User: The target is a Mur ligase C-terminal domain-containing protein from unclassified Gemmatimonadota, and the binder is a nanobody.

Target: MPGRFDVRGRWIFDVAHNPDGARVLADTLREFDPPHPRRALVGVLGDKDYLGMIDCLTPAVDSFVFTLPDTAPERRRWDLGRLERELGGGGLAVSHEFEPQFERALERVQYDAATVIVTGSFHTVGDALARLPGFAPVG

Starting nanobody: QVQLVESGGGLVQAEGSLRLSCLVSGDIFDVSLLGWYRQAPGKQREFVARITSYGSIGYADSVRGRFTISKDNSKKTLYLQMGSLQPEDTAVYYCRLVPGDDYWGQGTQVTVSS

Modelled complex:
């Protein structure tokens, strides 16, 4: 099971799903000081304090890709339309994009990234690891 | 109907302090994302601070450490305590209630003299 601050090459996987977990992740990123650009793939369940998470993580990353993990229960899926409205009016200063198709989001987050952070839920980390052949049980 | 009424603005000297209030009418205060935005003359409206219904707080980098957002659910009032004010903080300050951009107050003027 993927855990917290799981470093695999340029990838960092963290199952944080609340602001406290995101704060620890952000603090650890500052201490670890991985190379920029740091791009975060974030998929959070809709019933979590996801704005609190994003706010905690923002100082430690250069951009976000917000997505929907494929394995998340349907009733708890993040509403990215609502997130877009909530972040409107400059409510998030760092670059970000909304990509509901997980495979496309995973591709987009890698573009020009020196460090890729995958976080926001157990589902998001699990779905990323399942789709990234270098991180399946074979190397 | 949801209405937002800001108060507490005014003229203050640099390094001074001011507290803004926003009274929210309606039953959705406790479950809403609440925030402060500001707009200086000739500039776009910019984010200042937010507090989620879970109590998590976010700030714009330009005000972090100087401003404090808080709320009182019993009074349905959102606050912004502004300290160490600088002339660059001069703006009309607006409170915002999400889910929509249509829930904005009319604004309160804050002017910081040098």
């Amino acid at each position: 099971m993927p855990g917290r601050f799981d470093v695999r090459g340029r990838w960092i996987f963290d199952v944080a799903h609340n602001p406290d977990g995101a704060r620890v992740l952000a603090d650890t990123l500052r201490e670890f000081d991985p190379p920029h650009p740091r791009r975060a793939l974030v998929g959070v369940l809709g019933d979590k304090d996801y704005l609190g998470m994003i706010d905690c993580l923002t100082p430690a990353v250069d951009s976000f890709v917000f997505t929907l993990p494929d394995t998340a229960p349907e009733r708890r899926r993040w509403d990215l339309g609502r997130l877009e409205r909530e972040l409107g009016g400059g409510g998030l200063a760092v670059s970000h994009e909304f990509e509901p198709q997980f495979e496309r989001a995973l591709e987009r987050v890698q573009y020009d990234a020196a460090t890729v952070i995958v976080t926001g839920s157990f589902h998001t980390v699990g779905d990323a690891l399942a789709r990234l052949p270098g991180f399946a049980p074979v190397g | 109907q949801v209405q937002l009424v800001e108060s507490g603005g005014g003229l203050v000297q640099a390094e001074g302090s001011l507290r803004l209030s926003c009274l929210v009418s309606g039953d959705i205060f406790d479950v809403s994302l609440l925030g402060w935005y500001r707009q200086a003359p000739g500039k776009q409206r910019e984010f200042v601070a937010r507090i989620t219904s879970y109590g998590s707080i976010g700030y714009a980098d330009s005000v972090r450490g100087r401003f404090t957002i808080s709320k009182d659910n019993s009074k349905k009032t959102l606050y912004l305590q502004m300290g160490s004010l600088q002339p660059e903080d001069t703006a009309v300050y607006y409170c915002r209630l999400v889910p929509g951009d249509d829930y904005w107050g009319q604004g309160t003027q804050v002017t910081v003299s040098s």

What is the site like?

Expert: It spans helices and loops, with acidic Asp49, Asp55 and Glu86, hydrophobic Leu51, basic Arg82 and Arg85, and a run of glycines from Gly88 to Gly91. All structures and binding changes here are computed, not measured. Numbering is sequential along each chain rather than by an antibody scheme. Each variant carries replacements in the template, the best nanobody so far.

User: The nanobody's CDR2 Thr52 hydrogen-bonds to target Asp49 and rests against it and Leu51, while CDR3 Arg96 hydrogen-bonds to the target's Arg85 backbone. Do Thr52→Met and Arg96→His make a weaker binder?

Expert: Yes, far weaker in the prediction, with no reliable pose. Methionine lacks the hydroxyl and histidine has less reach, so both bonds may be lost.

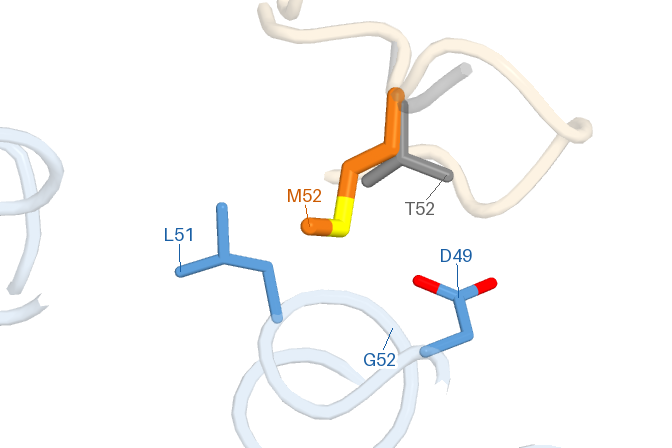
Thr52→Met overlaid on the template's pose, with the old side chain gray, the new one orange, and target Asp49, Leu51 and Gly52 blue. The close-ups each come from a single predicted structure, whose polar contacts are dashed; the text counts only contacts that most of the models share.

User: In CDR2, Tyr54 hydrogen-bonds to the target's Asp47 backbone and lies against its Lys48 and Asp49. Ser56 hydrogen-bonds to target Asp49, and Gly58 grazes target Asp55. With Tyr54→Trp, Ser56→Leu and Gly58→His, is the binder less sticky?

Expert: Yes, it is predicted to be much less sticky, and its placement is uncertain. Three larger side chains may crowd the loop while removing two bonding hydroxyls.

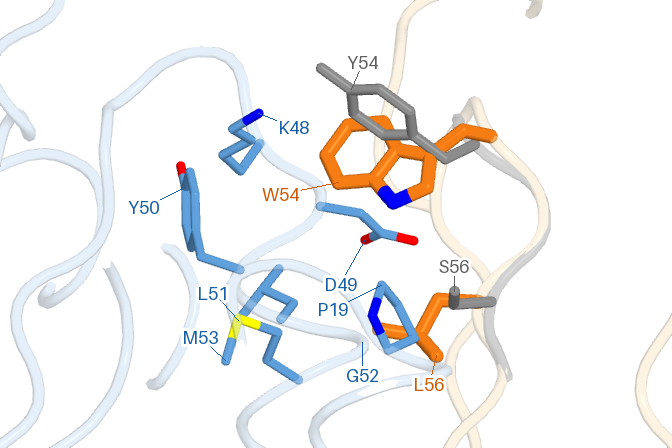
Tyr54→Trp and Ser56→Leu overlaid on the template's pose, near target Lys48, Asp49 and Gly52.

User: Thr52 and Ser56 share target Asp49, and CDR3 Val98 leans on target Glu86. Do Thr52→Leu, Ser56→Trp and Val98→Asn give a better or worse binder?

Expert: A far worse one, as modelled, without a dependable pose. Removing both hydroxyl partners of the target's Asp49 is a plausible cause, though the asparagine could contribute.

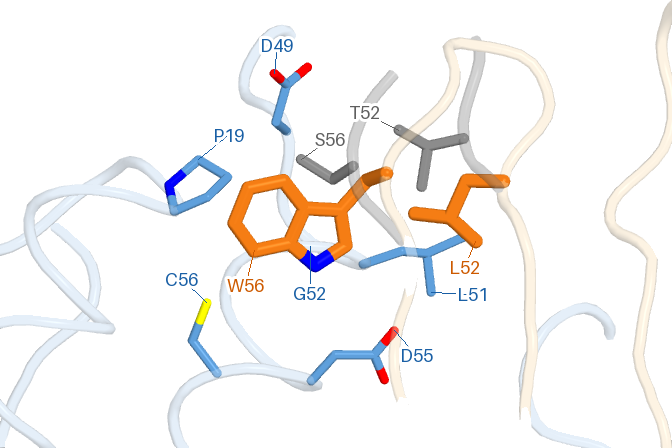
Thr52→Leu and Ser56→Trp beside target Asp49, Leu51 and Asp55.

User: CDR1 Leu33 touches target Leu51 and Glu86. Does Leu33→Met, with Thr52→Arg at the bond to target Asp49, weaken binding?

Expert: Yes, predicted binding falls sharply, and no clear pose emerges. Arginine complements aspartate in charge, but may be too long for the space threonine occupies.

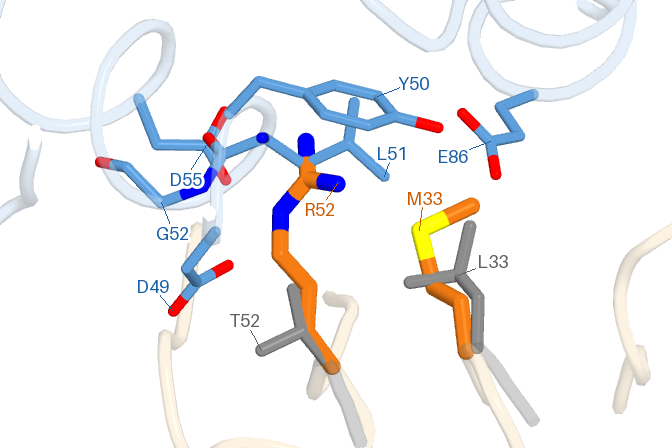
Thr52→Arg and Leu33→Met overlaid on the template's pose, near target Asp49, Leu51 and Glu86.

User: Tyr54 lies along target Asp47 to Asp49, and Gly58 skims target Asp55. Is the binder less sticky with Tyr54→Gly and Gly58→Lys?

Expert: Yes, much less, according to the prediction, which cannot place it reliably. Glycine gives up both the ring's packing and its hydrogen bond, which may explain the drop, but this variant does not separate the replacements.

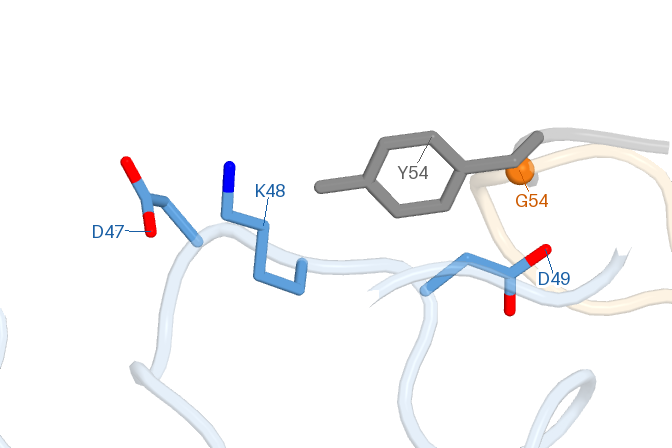
Tyr54→Gly beside target Asp47, Lys48 and Asp49.

User: CDR2 Arg50 forms a salt bridge with target Asp55 and hydrogen-bonds to the target's Gly91 backbone. Is the binder better or worse with Arg50→Leu, plus Tyr54→Glu by target Asp49 and Val98→Pro by target Glu86?

Expert: Far worse in the computation, with no settled pose. Leucine cannot form the bridge, glutamate probably repels the target's aspartates, and proline may distort CDR3.

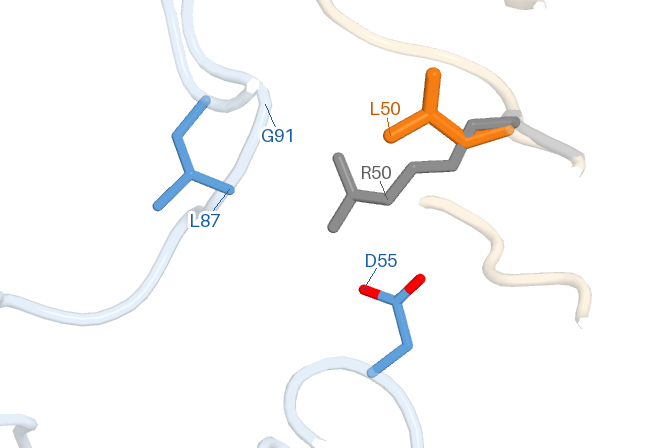
Arg50→Leu overlaid on the template's pose, near target Asp55, Leu87 and Gly91.

User: Tyr54 covers target Lys48 and Asp49, Val98 meets target Glu86, and CDR3 Asp101 has no steady partner. Do Tyr54→Arg, Val98→Met and Asp101→Gly weaken the binder?

Expert: Yes, it is expected to be much weaker, and its pose is unresolved. Perhaps a flexible arginine cannot stand in for the ring, even near acidic residues.

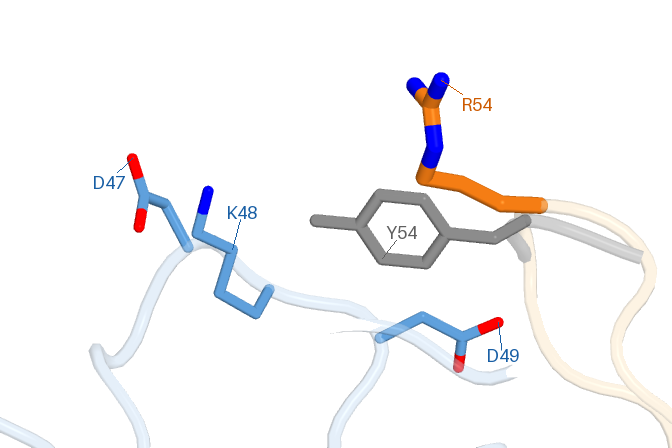
Tyr54→Arg overlaid on the template's pose, near target Asp47, Lys48 and Asp49.

User: Arg50 pairs with target Asp55, and Ser56 with target Asp49. Do Arg50→Tyr and Ser56→Thr reduce stickiness?

Expert: Yes, predicted stickiness drops steeply, leaving no trustworthy pose. Threonine keeps a hydroxyl, so the missing salt bridge is the likelier cause.

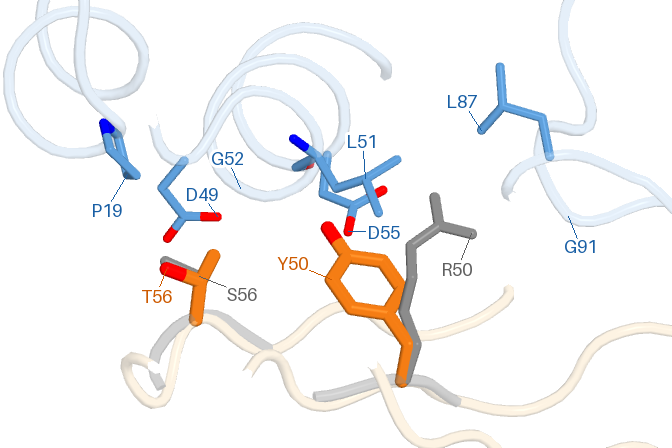
Arg50→Tyr and Ser56→Thr overlaid on the template's pose, near target Asp49, Asp55 and Gly91.

User: At those same contacts, do Arg50→Leu and Ser56→Ile make a better or worse binder?

Expert: A much worse one, the prediction says, again without a clear placement. These hydrophobic side chains presumably deprive both target aspartates of a polar partner.

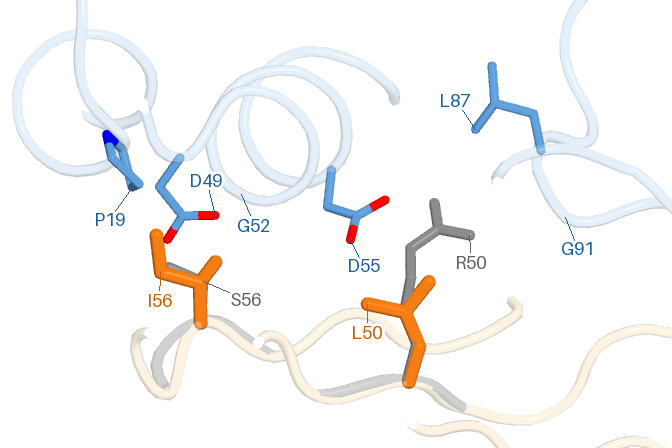
Arg50→Leu and Ser56→Ile overlaid on the template's pose, near target Asp49, Asp55 and Gly91.

User: Leu33 sits against target Leu51 and Glu86, Gly58 grazes target Asp55, and CDR3 Pro99 has no steady contact. Do Leu33→Met, Gly58→Lys and Pro99→Ser make a weaker binder?

Expert: Not weaker; it is predicted to be stronger, and becomes the template. Met33 keeps leucine's contacts, Lys58 lies against target Asp55, and Ser99 brushes target Arg82 and Arg85. The nanobody's Val31 backbone gains a hydrogen bond to target Arg82, and framework Phe47 meets target Gly90. Framework Tyr37 loses its bond to the target's Gly88 backbone, and Thr52 its packing against target Asp49.

Lysine near an aspartate may help, as may a freer CDR3, but no replacement can be credited alone. Since Met33 and Lys58 are tolerated here, their earlier companions, Thr52→Arg and Tyr54→Gly, probably drove those losses.

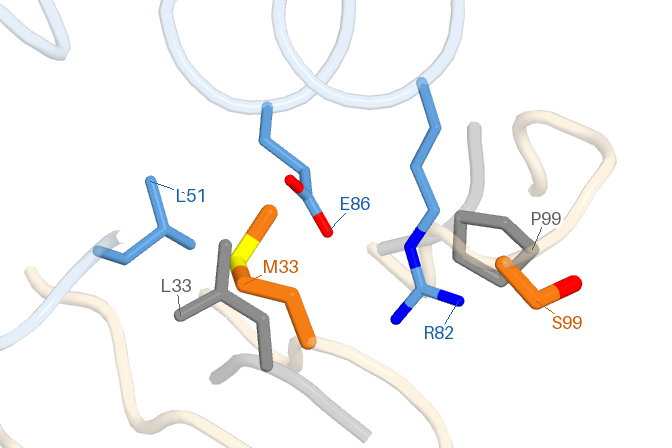
Leu33→Met and Pro99→Ser beside target Leu51, Arg82 and Glu86.

User: Met33 touches target Leu51 and Glu86, Ser56 bonds to target Asp49, and CDR3 Asp102 skims target Arg85. With Met33→Tyr, Ser56→Gly and Asp102→Gly, is the binder less sticky?

Expert: Yes, far less than the new template, as modelled, and no pose is convincing. The ring may be too bulky at position 33, while glycine at 56 removes a bonding hydroxyl.

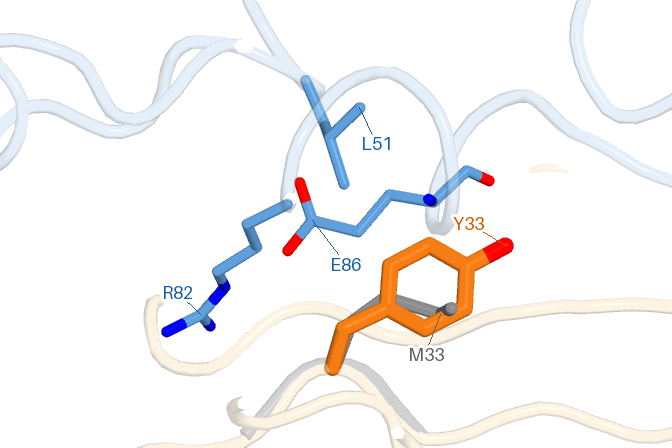
Met33→Tyr overlaid on the template's pose, near target Leu51, Arg82 and Glu86.

User: Ser56 bonds to target Asp49, and the backbone of CDR3 Gly100 to target Arg85. Do Ser56→Thr and Gly100→Asp make the binder better or worse?

Expert: Neither; predicted binding is comparable, so the template stays. Thr56 keeps the hydrogen bond and touches target Gly52. Asp100 keeps the backbone bond to target Arg85, and Ser99 adds another, but Asp100 also approaches target Asp79, where repulsion may offset the gains. Threonine's tolerance here points to Arg50→Tyr as the earlier problem.

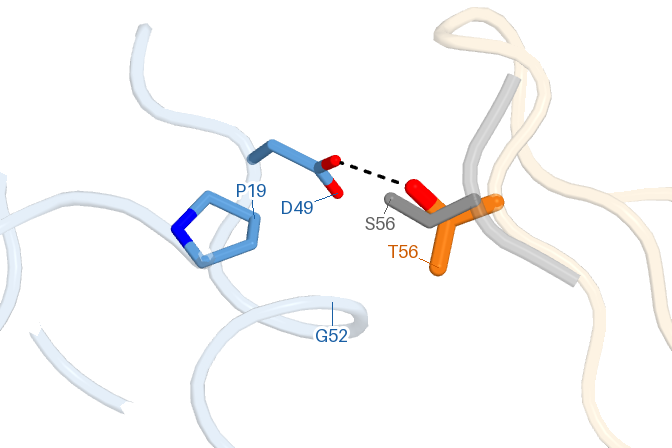
Ser56→Thr beside target Pro19, Asp49 and Gly52.

User: Gly100 bonds to target Arg85, which Asp102 only brushes. Do Gly100→Lys and Asp102→Glu weaken binding?

Expert: Yes, greatly, in the prediction, with no reliable pose. Lysine might repel the target's arginines, but the contacts do not explain so large a drop.

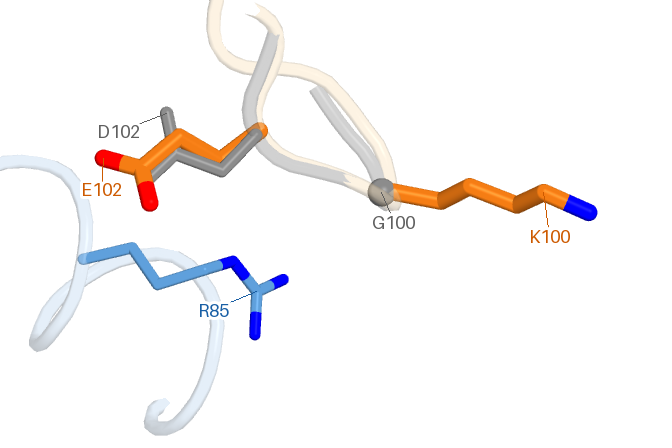
Gly100→Lys and Asp102→Glu overlaid on the template's pose, near target Arg85.

User: Arg50 and Lys58 both meet target Asp55, and Tyr54 lines target Asp47 to Asp49. Is the binder less sticky with Arg50→Trp, Tyr54→Arg and Lys58→His?

Expert: Yes, it is computed to be much less sticky, with its placement in doubt. The target's Asp55 loses two positive neighbours and the tyrosine's packing goes too, probably undoing much of CDR2's hold.

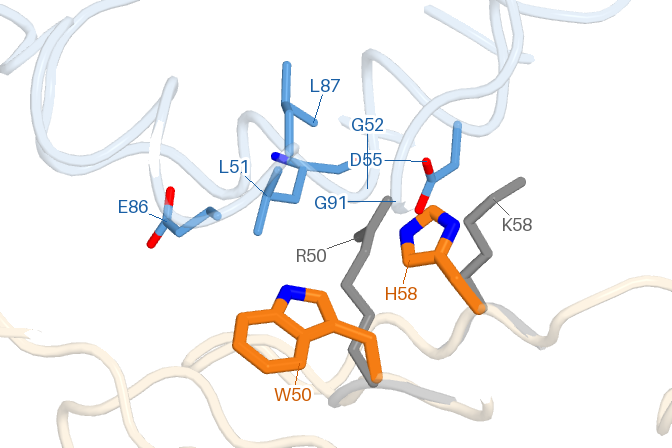
Arg50→Trp and Lys58→His overlaid on the template's pose, near target Leu51, Asp55 and Gly91.

User: In CDR1, Val31's backbone bonds to target Arg82, and Met33 rests on target Leu51 and Glu86. Do Val31→Ala and Met33→Asn give a better or worse binder?

Expert: A better one by prediction, and this becomes the template. Asn33 still touches target Leu51 and now hydrogen-bonds to target Glu86. Ala31 has no steady contact, while Thr52 regains its packing against target Asp49 and Val98 reaches target Arg82. A compact amide plausibly suits this partly hydrophobic, partly acidic spot, though neither replacement is tested alone.

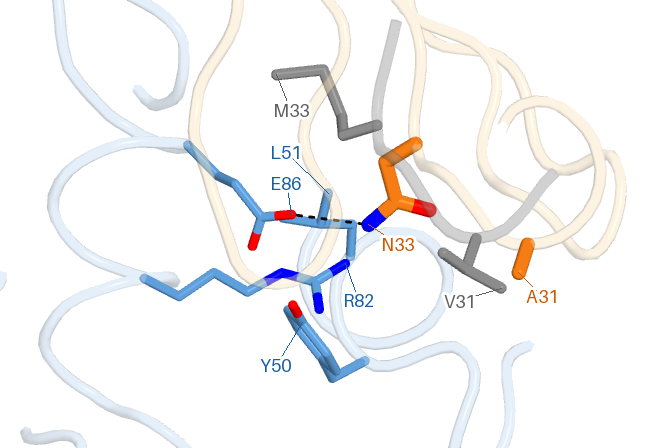
Met33→Asn and Val31→Ala beside target Leu51, Arg82 and Glu86.

User: Tyr54 still lines target Asp47 to Asp49, Arg96 bonds to the target's Arg85 backbone, and Gly100 now only grazes target Arg82 and Arg85. Do Tyr54→Ile, Arg96→Phe and Gly100→Arg make a weaker binder?

Expert: Yes, a far weaker one, as predicted. Ile54 retains only the packing against target Asp49, and Phe96 scarcely reaches target Arg85. That arginine gains a hydrogen bond with the nanobody's Arg100 backbone and a salt bridge with its Asp102, and Tyr37 again bonds to target Gly88. These gains apparently cannot make up for the contacts lost at 54 and 96.

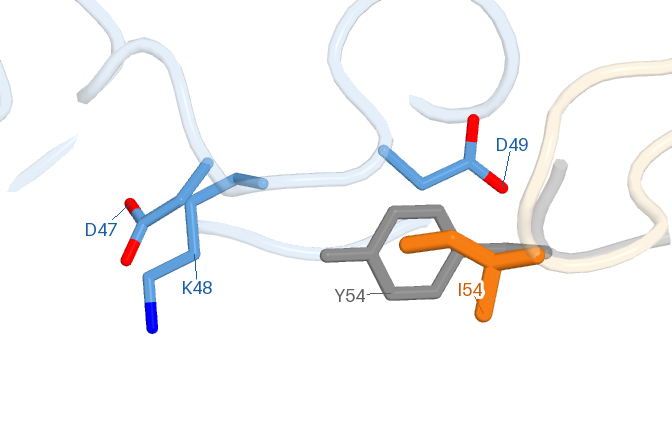
Tyr54→Ile beside target Asp47, Lys48 and Asp49.

User: Which design comes out best overall?

Expert: The one carrying Val31→Ala, Leu33→Asn, Gly58→Lys and Pro99→Ser. It is predicted to bind far better than the start, with a confidently modelled interface.

Its sequence: QVQLVESGGGLVQAEGSLRLSCLVSGDIFDASNLGWYRQAPGKQREFVARITSYGSIKYADSVRGRFTISKDNSKKTLYLQMGSLQPEDTAVYYCRLVSGDDYWGQGTQVTVSS

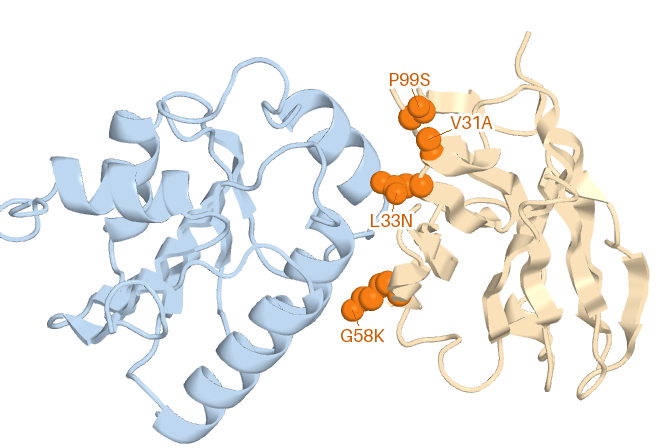
The whole final complex, with the target pale blue, the binder pale orange, and side chains that differ from the start as orange spheres.

User: What does this target want from a binder?

Expert: The predictions favor a polar CDR2 matched to the target's aspartates: Arg50 for the salt bridge to target Asp55, small hydroxyl side chains at 52 and 56 for target Asp49, and Tyr54 for both packing and a bond to the target's backbone. Every variant replacing Arg50, Thr52, Tyr54 or Arg96 is predicted to bind far worse, although each carries other replacements too.

Around that core, they favor designs with Lys58 beside target Asp55, Asn33 between target Leu51 and Glu86, and Phe47 against the target's glycine loop. In CDR3, Arg96 reaches the target's Arg85 backbone, Val98 supplies packing, and Ser99's backbone bonds to target Arg82. They argue against trading CDR2's polar contacts for hydrophobic bulk, or assuming that a complementary charge makes up for a different shape.